The target is glutamate-rich protein GrpB from Bacillaceae.

Target sequence: MHIYIYNSDEWRNNILFRDFLISHEWARKEYRELKERLAITYAFDRVSYTKAKAPFIRKILELARIQ

Starting antibody Fv, numbered sequentially along each chain: VH: QVQLPESGPRLVKPSETLSLTCSVSGESGFDDDIEWTWIRQHPGKGLEWIGNIDFVGFTFYSPSLKTRLTISIDTSKNQFYLRLNSATAADTAVYYCARTDEIESEDGFAAIALDVWGQGTTVTVSS VL: DIVMTQSPLSLPVTPGEPASISCRSSQSLVSRDGRTLLDWYLQKPGQSPQLLIYLNPRRFSGVPDRFSGSGSGTYFTLKISRVEAEDVGVYYCMQDLRMQITFGQGTKVEIK

Every structure and binding outcome here is a computed prediction, with no experimental measurement behind it.

## Design 1: heavy V56

Q: What is heavy V56→R likely to do to binding?

A: Likely diminish it greatly. In CDR-H2, valine rests against target L21, Y31 and R32, and its backbone hydrogen-bonds to R32. The arginine variant cannot be placed reliably, so we can only infer that a long, positive side chain suits this partly greasy, partly positive patch poorly. Valine stays.

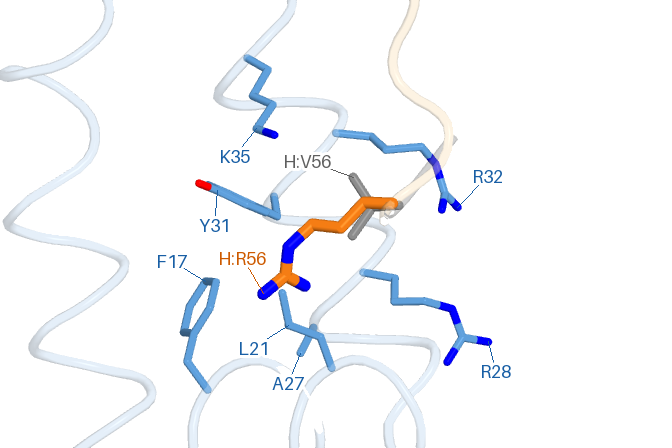
Heavy V56→R is laid onto the earlier pose near target L21, Y31 and R32, with the old side chain gray, the new one orange and target residues blue. Dashes in these pictures mark polar contacts in a single prediction; some don't hold up in repeat predictions, and the text doesn't count them.

## Design 2: heavy F55

Q: Suppose heavy F55→S were present. Would the antibody become a poorer binder?

A: Yes, a poorer one is predicted. Phenylalanine covers target F17, R18 and L21. Serine instead hydrogen-bonds to target K35, the pose shifts, and heavy V56 and F60 lose packing. One polar contact apparently cannot replace the ring's broad nonpolar surface, and phenylalanine is kept.

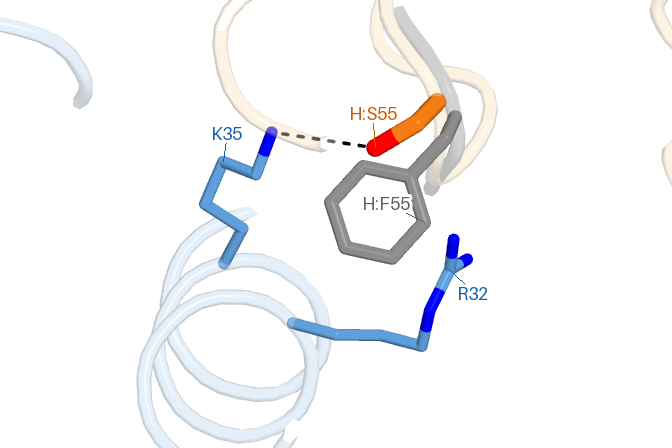
Heavy F55→S appears near target R32 and K35, with the old binder laid onto the new pose.

## Design 3: heavy F60

Q: Does heavy F60→W leave affinity intact?

A: Yes, predicted affinity is intact. Phenylalanine touches target A39, whereas tryptophan finds no lasting partner. Elsewhere, light D96 gains a salt bridge to target R46 while light D33 loses one to target K51, so the differences may cancel. The change is not adopted.

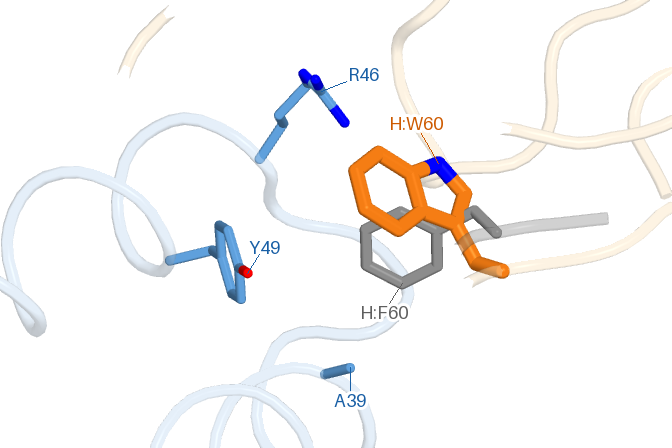
Heavy F60→W is shown with target A39, R46 and Y49.

## Design 4: light R98

Q: What is light R98→G likely to do to binding?

A: Likely enhance it greatly. In CDR-L3, arginine lies against target F44; glycine instead makes a backbone hydrogen bond to target R46. Light I2 now meets F44, light L97 bonds backbone to backbone with target D45, and light M99 reaches target A39. Removing a long, positive side chain near R46 may let the loop settle closer. This becomes the working design.

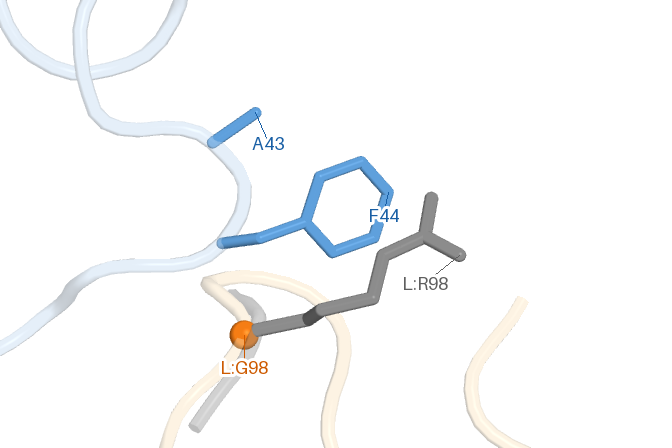
Light R98→G is shown with target A43 and F44.

## Design 5: light D96

Q: Suppose light D96→P were added. Would binding suffer?

A: No, it is predicted to improve. Both residues hydrogen-bond to target R46 through the backbone, and light L97 even loses its backbone bond to target D45. The contacts do not explain the gain, though proline may stiffen the loop in a useful shape. The working design now carries light P96 and G98.

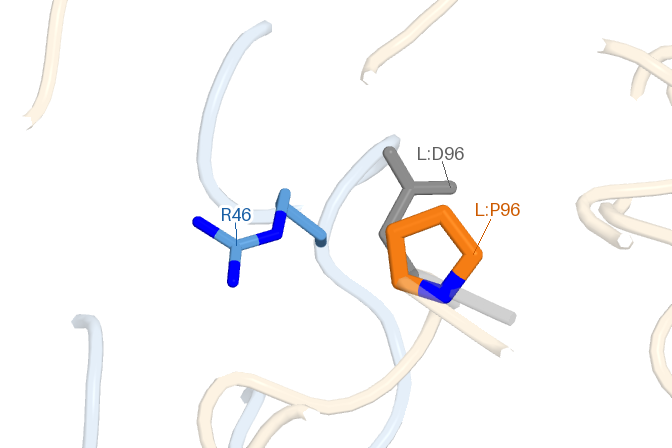
Light D96→P is shown beside target R46.

## Design 6: heavy D32

Q: Does heavy D32→Y leave affinity intact?

A: No, predicted affinity drops. This CDR-H1 aspartate forms salt bridges with target K35 and K53, hydrogen-bonds to Y31, and sits against F17 and Y31. Tyrosine retains only the F17 contact, so losing the charge pairing probably accounts for much of the cost. Aspartate stays.

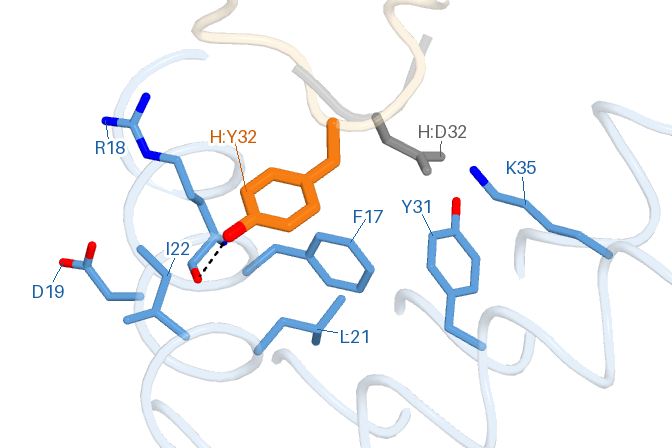
Heavy D32→Y is shown with target F17, Y31 and K35.

## Design 7: light M99

Q: What is light M99→L likely to do to binding?

A: Likely nothing. Like methionine, leucine nestles among target A39, A43, R46 and Y49 and bonds to the backbone of A43, although the backbone bond to R46 disappears. A similarly sized nonpolar side chain seems sufficient. The working design keeps methionine.

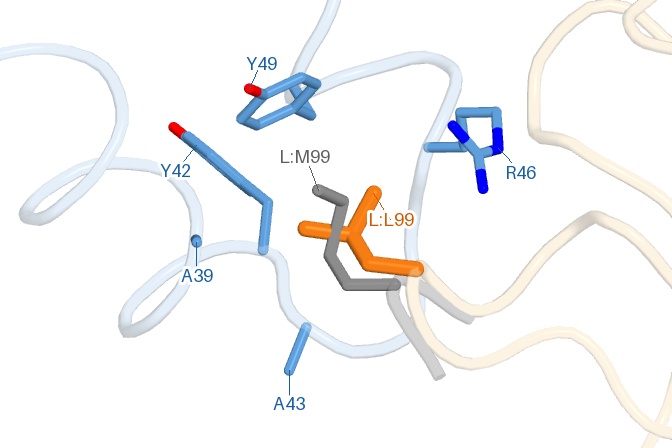
Light M99→L is shown among target A39, A43, R46 and Y49.

## Design 8: light G98

Q: Suppose light G98→Q were present. Would the antibody bind less well?

A: No, it is predicted to be about as good as before. Glutamine keeps the backbone bond to target R46 and touches target F44, which light I2 releases. Glycine stays, but the earlier gain now looks due more to removing arginine than to glycine's smallness or flexibility.

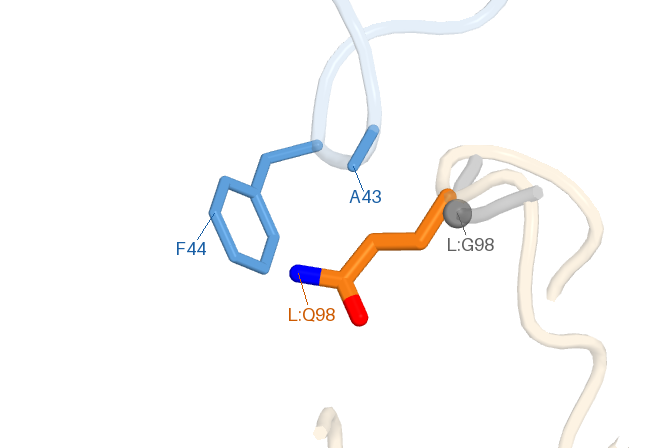
Light G98→Q is shown with target A43 and F44.

## Design 9: heavy F58

Q: Does affinity survive heavy F58→R?

A: No, predicted affinity falls sharply. Phenylalanine lies along a target helix at K35, E36 and A39. With arginine, no dependable bound arrangement emerges; losing the flat ring and adding positive charge beside K35 are plausible causes. Phenylalanine remains.

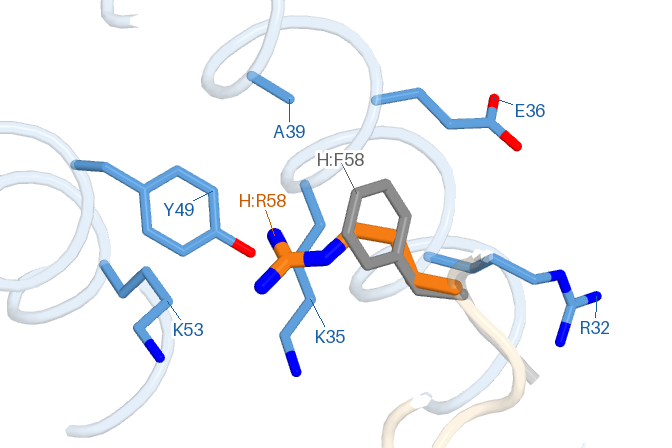
Heavy F58→R is laid onto the earlier pose near target K35, E36 and A39.

## Design 10: heavy E35

Q: How is heavy E35→W likely to affect binding?

A: It likely diminishes it. Glutamate forms a salt bridge with target R46, which tryptophan trades for contact with target Y49. The added aromatic surface seems worth less than balancing the arginine's charge, and glutamate is kept.

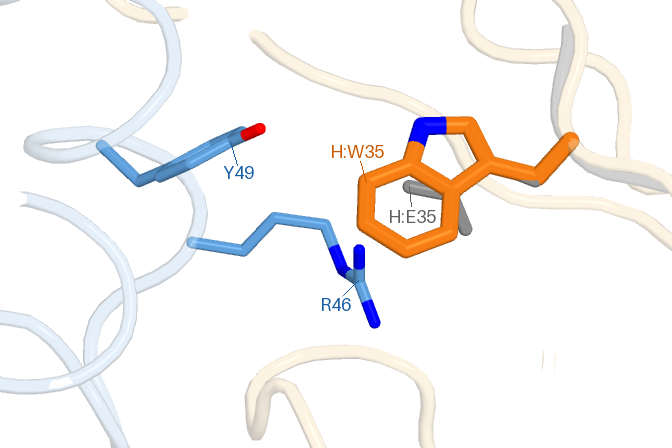
Heavy E35→W is shown with target R46 and Y49.

## Design 11: heavy T100

Q: Suppose heavy T100→L were present. Would this be a poorer binder?

A: No, about the same binding is expected. This CDR-H3 threonine has no consistent partner, and leucine only grazes target R46, probably too lightly to matter. Threonine stays.

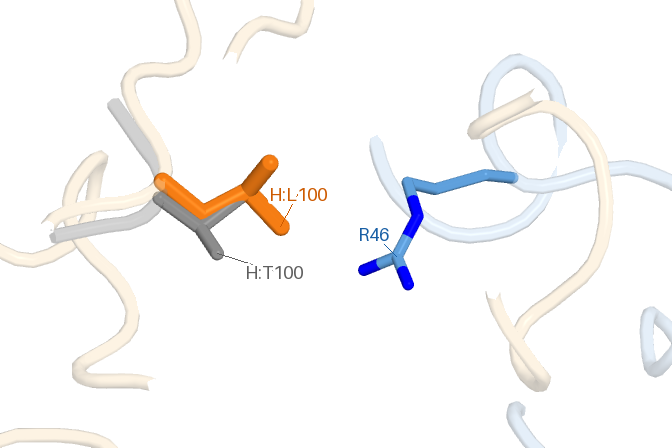
Heavy T100→L is shown near target R46.

## Design 12: light M99

Q: Does light M99→Y leave affinity intact?

A: No, predicted affinity drops steeply. Tyrosine keeps the backbone bond to target A43, but loses the one to R46 and all of methionine's packing against A39, A43, R46 and Y49. Since leucine is tolerated, this pocket probably accepts medium aliphatic chains but not a large, rigid ring with a polar tip. Methionine remains.

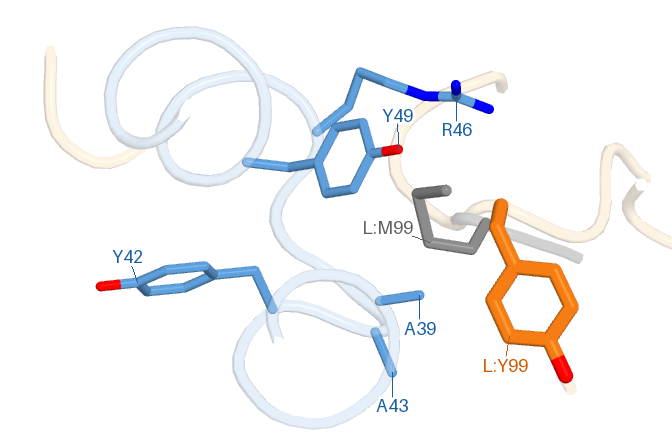
Light M99→Y is shown among target A39, A43, R46 and Y49.

## Design 13: heavy D33

Q: What is heavy D33→L likely to do to binding?

A: Likely nothing. Aspartate touches target H2, while leucine meets target Y6 and N14, and other heavy residues pick up target H2 and T50. Contacts around the target's N-terminal end seem interchangeable. The change is set aside.

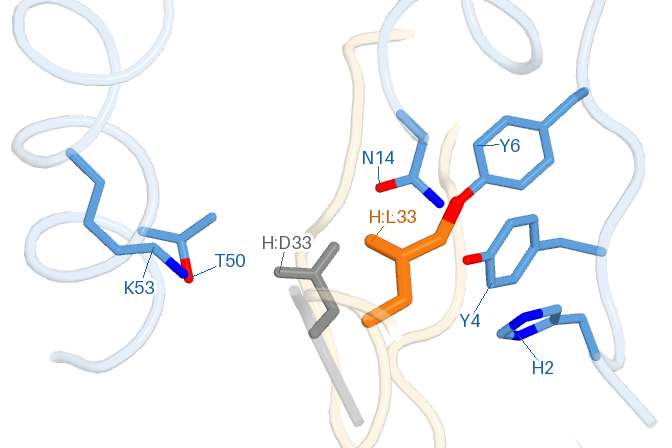
Heavy D33→L is shown with target H2, Y6, N14 and T50.

## Design 14: light R32

Q: Suppose light R32→S were present. Would binding weaken?

A: No, it is predicted to hold steady. In CDR-L1, arginine merely brushes target D45 and S48, while serine hydrogen-bonds to S48. That bond may do little more than replace one with water. Arginine is retained.

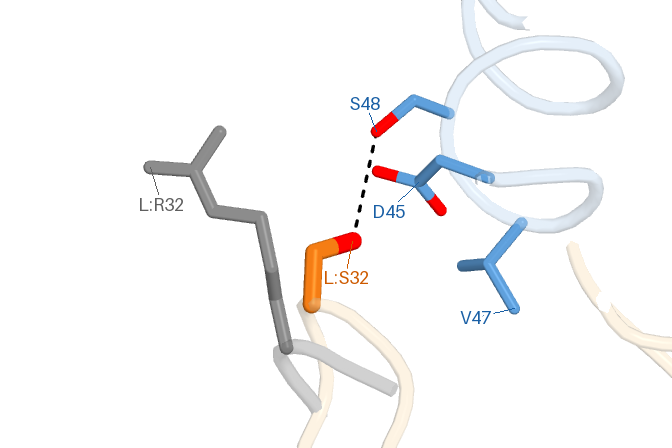
Light R32→S is shown with target D45, V47 and S48.

## Design 15: heavy D54

Q: Does heavy D54→P preserve affinity?

A: No, computed affinity is far lower. Aspartate forms a salt bridge with target K35, which proline scarcely reaches. Also lost are heavy E35's bridge to target R46, heavy F55's contact with target L21 and heavy V56's backbone bond to target R32. Besides removing a charge, proline probably distorts CDR-H2. Aspartate stays.

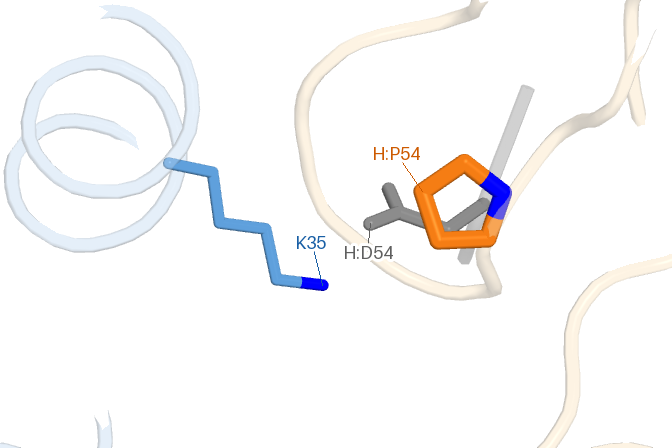
Heavy D54→P is shown beside target K35.

## Design 16: light R35

Q: What is light R35→W likely to do to binding?

A: Likely nothing. Neither the working design's arginine nor the tryptophan holds a contact with the target, so the ring presumably has nothing to bury itself against. The change is not carried forward.

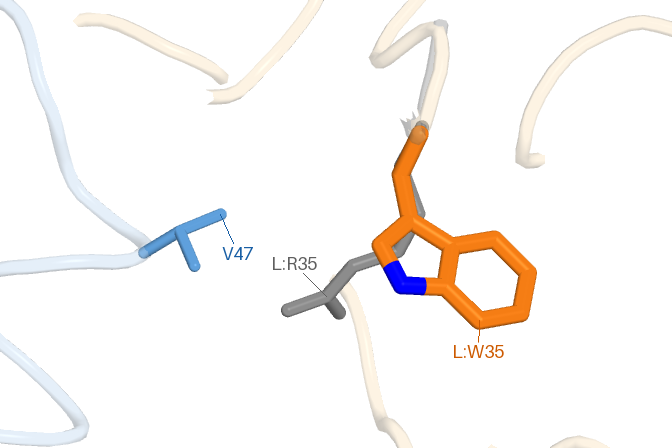
Light R35→W is shown with target V47.

## Design 17: heavy I112

Q: Suppose heavy I112→K were present. Would the antibody become a poorer binder?

A: No, it is modelled as about equally good. Both side chains lean on target R46, though light L37 loses touch with target V47. Lysine's hydrocarbon stem may stand in for isoleucine while its charge points away. Isoleucine is kept.

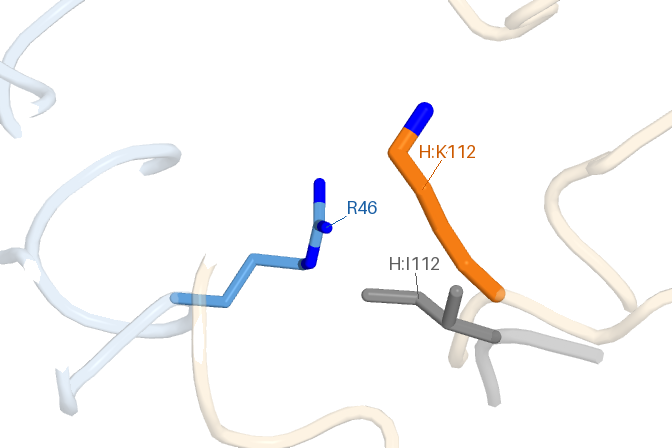
Heavy I112→K is shown beside target R46.

## What the target wants

The best design carries light D96→P/R98→G and is predicted to bind far better than the starting antibody, with a confidently modelled interface.

Final sequence: VH: QVQLPESGPRLVKPSETLSLTCSVSGESGFDDDIEWTWIRQHPGKGLEWIGNIDFVGFTFYSPSLKTRLTISIDTSKNQFYLRLNSATAADTAVYYCARTDEIESEDGFAAIALDVWGQGTTVTVSS VL: DIVMTQSPLSLPVTPGEPASISCRSSQSLVSRDGRTLLDWYLQKPGQSPQLLIYLNPRRFSGVPDRFSGSGSGTYFTLKISRVEAEDVGVYYCMQPLGMQITFGQGTKVEIK

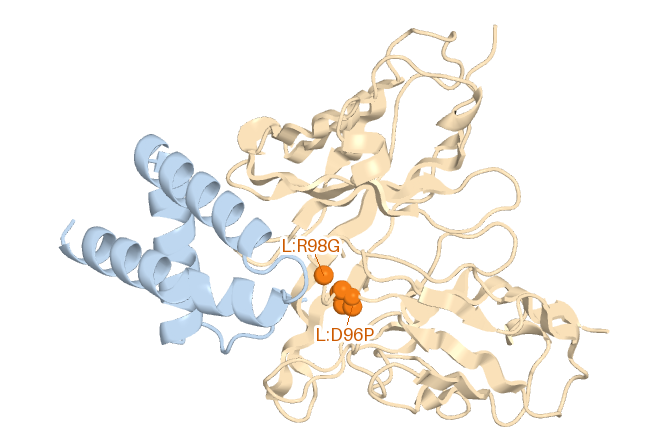
The whole final complex shows the target in pale blue and the binder in pale orange, with light D96→P/R98→G as orange spheres.

The predictions favor acidic partners for the target's positive charges: heavy D32 for target K35 and K53, heavy D54 for target K35, and heavy E35 for target R46. Against the target's helices, they favor aromatic rings at heavy 55 and 58 and a compact nonpolar residue at heavy 56.

Along the target loop from A43 to R46, they favor backbone hydrogen bonds from CDR-L3, with proline at light 96, glycine or glutamine at light 98, and methionine or leucine at light 99. The changes tried at heavy 33, 60, 100 and 112 and light 32 and 35 make little predicted difference.

The predictions argue against arginine at heavy 56, heavy 58 or light 98, serine at heavy 55, proline at heavy 54, tyrosine at light 99, and trading the salt bridges of heavy 32 or 35 for aromatic bulk.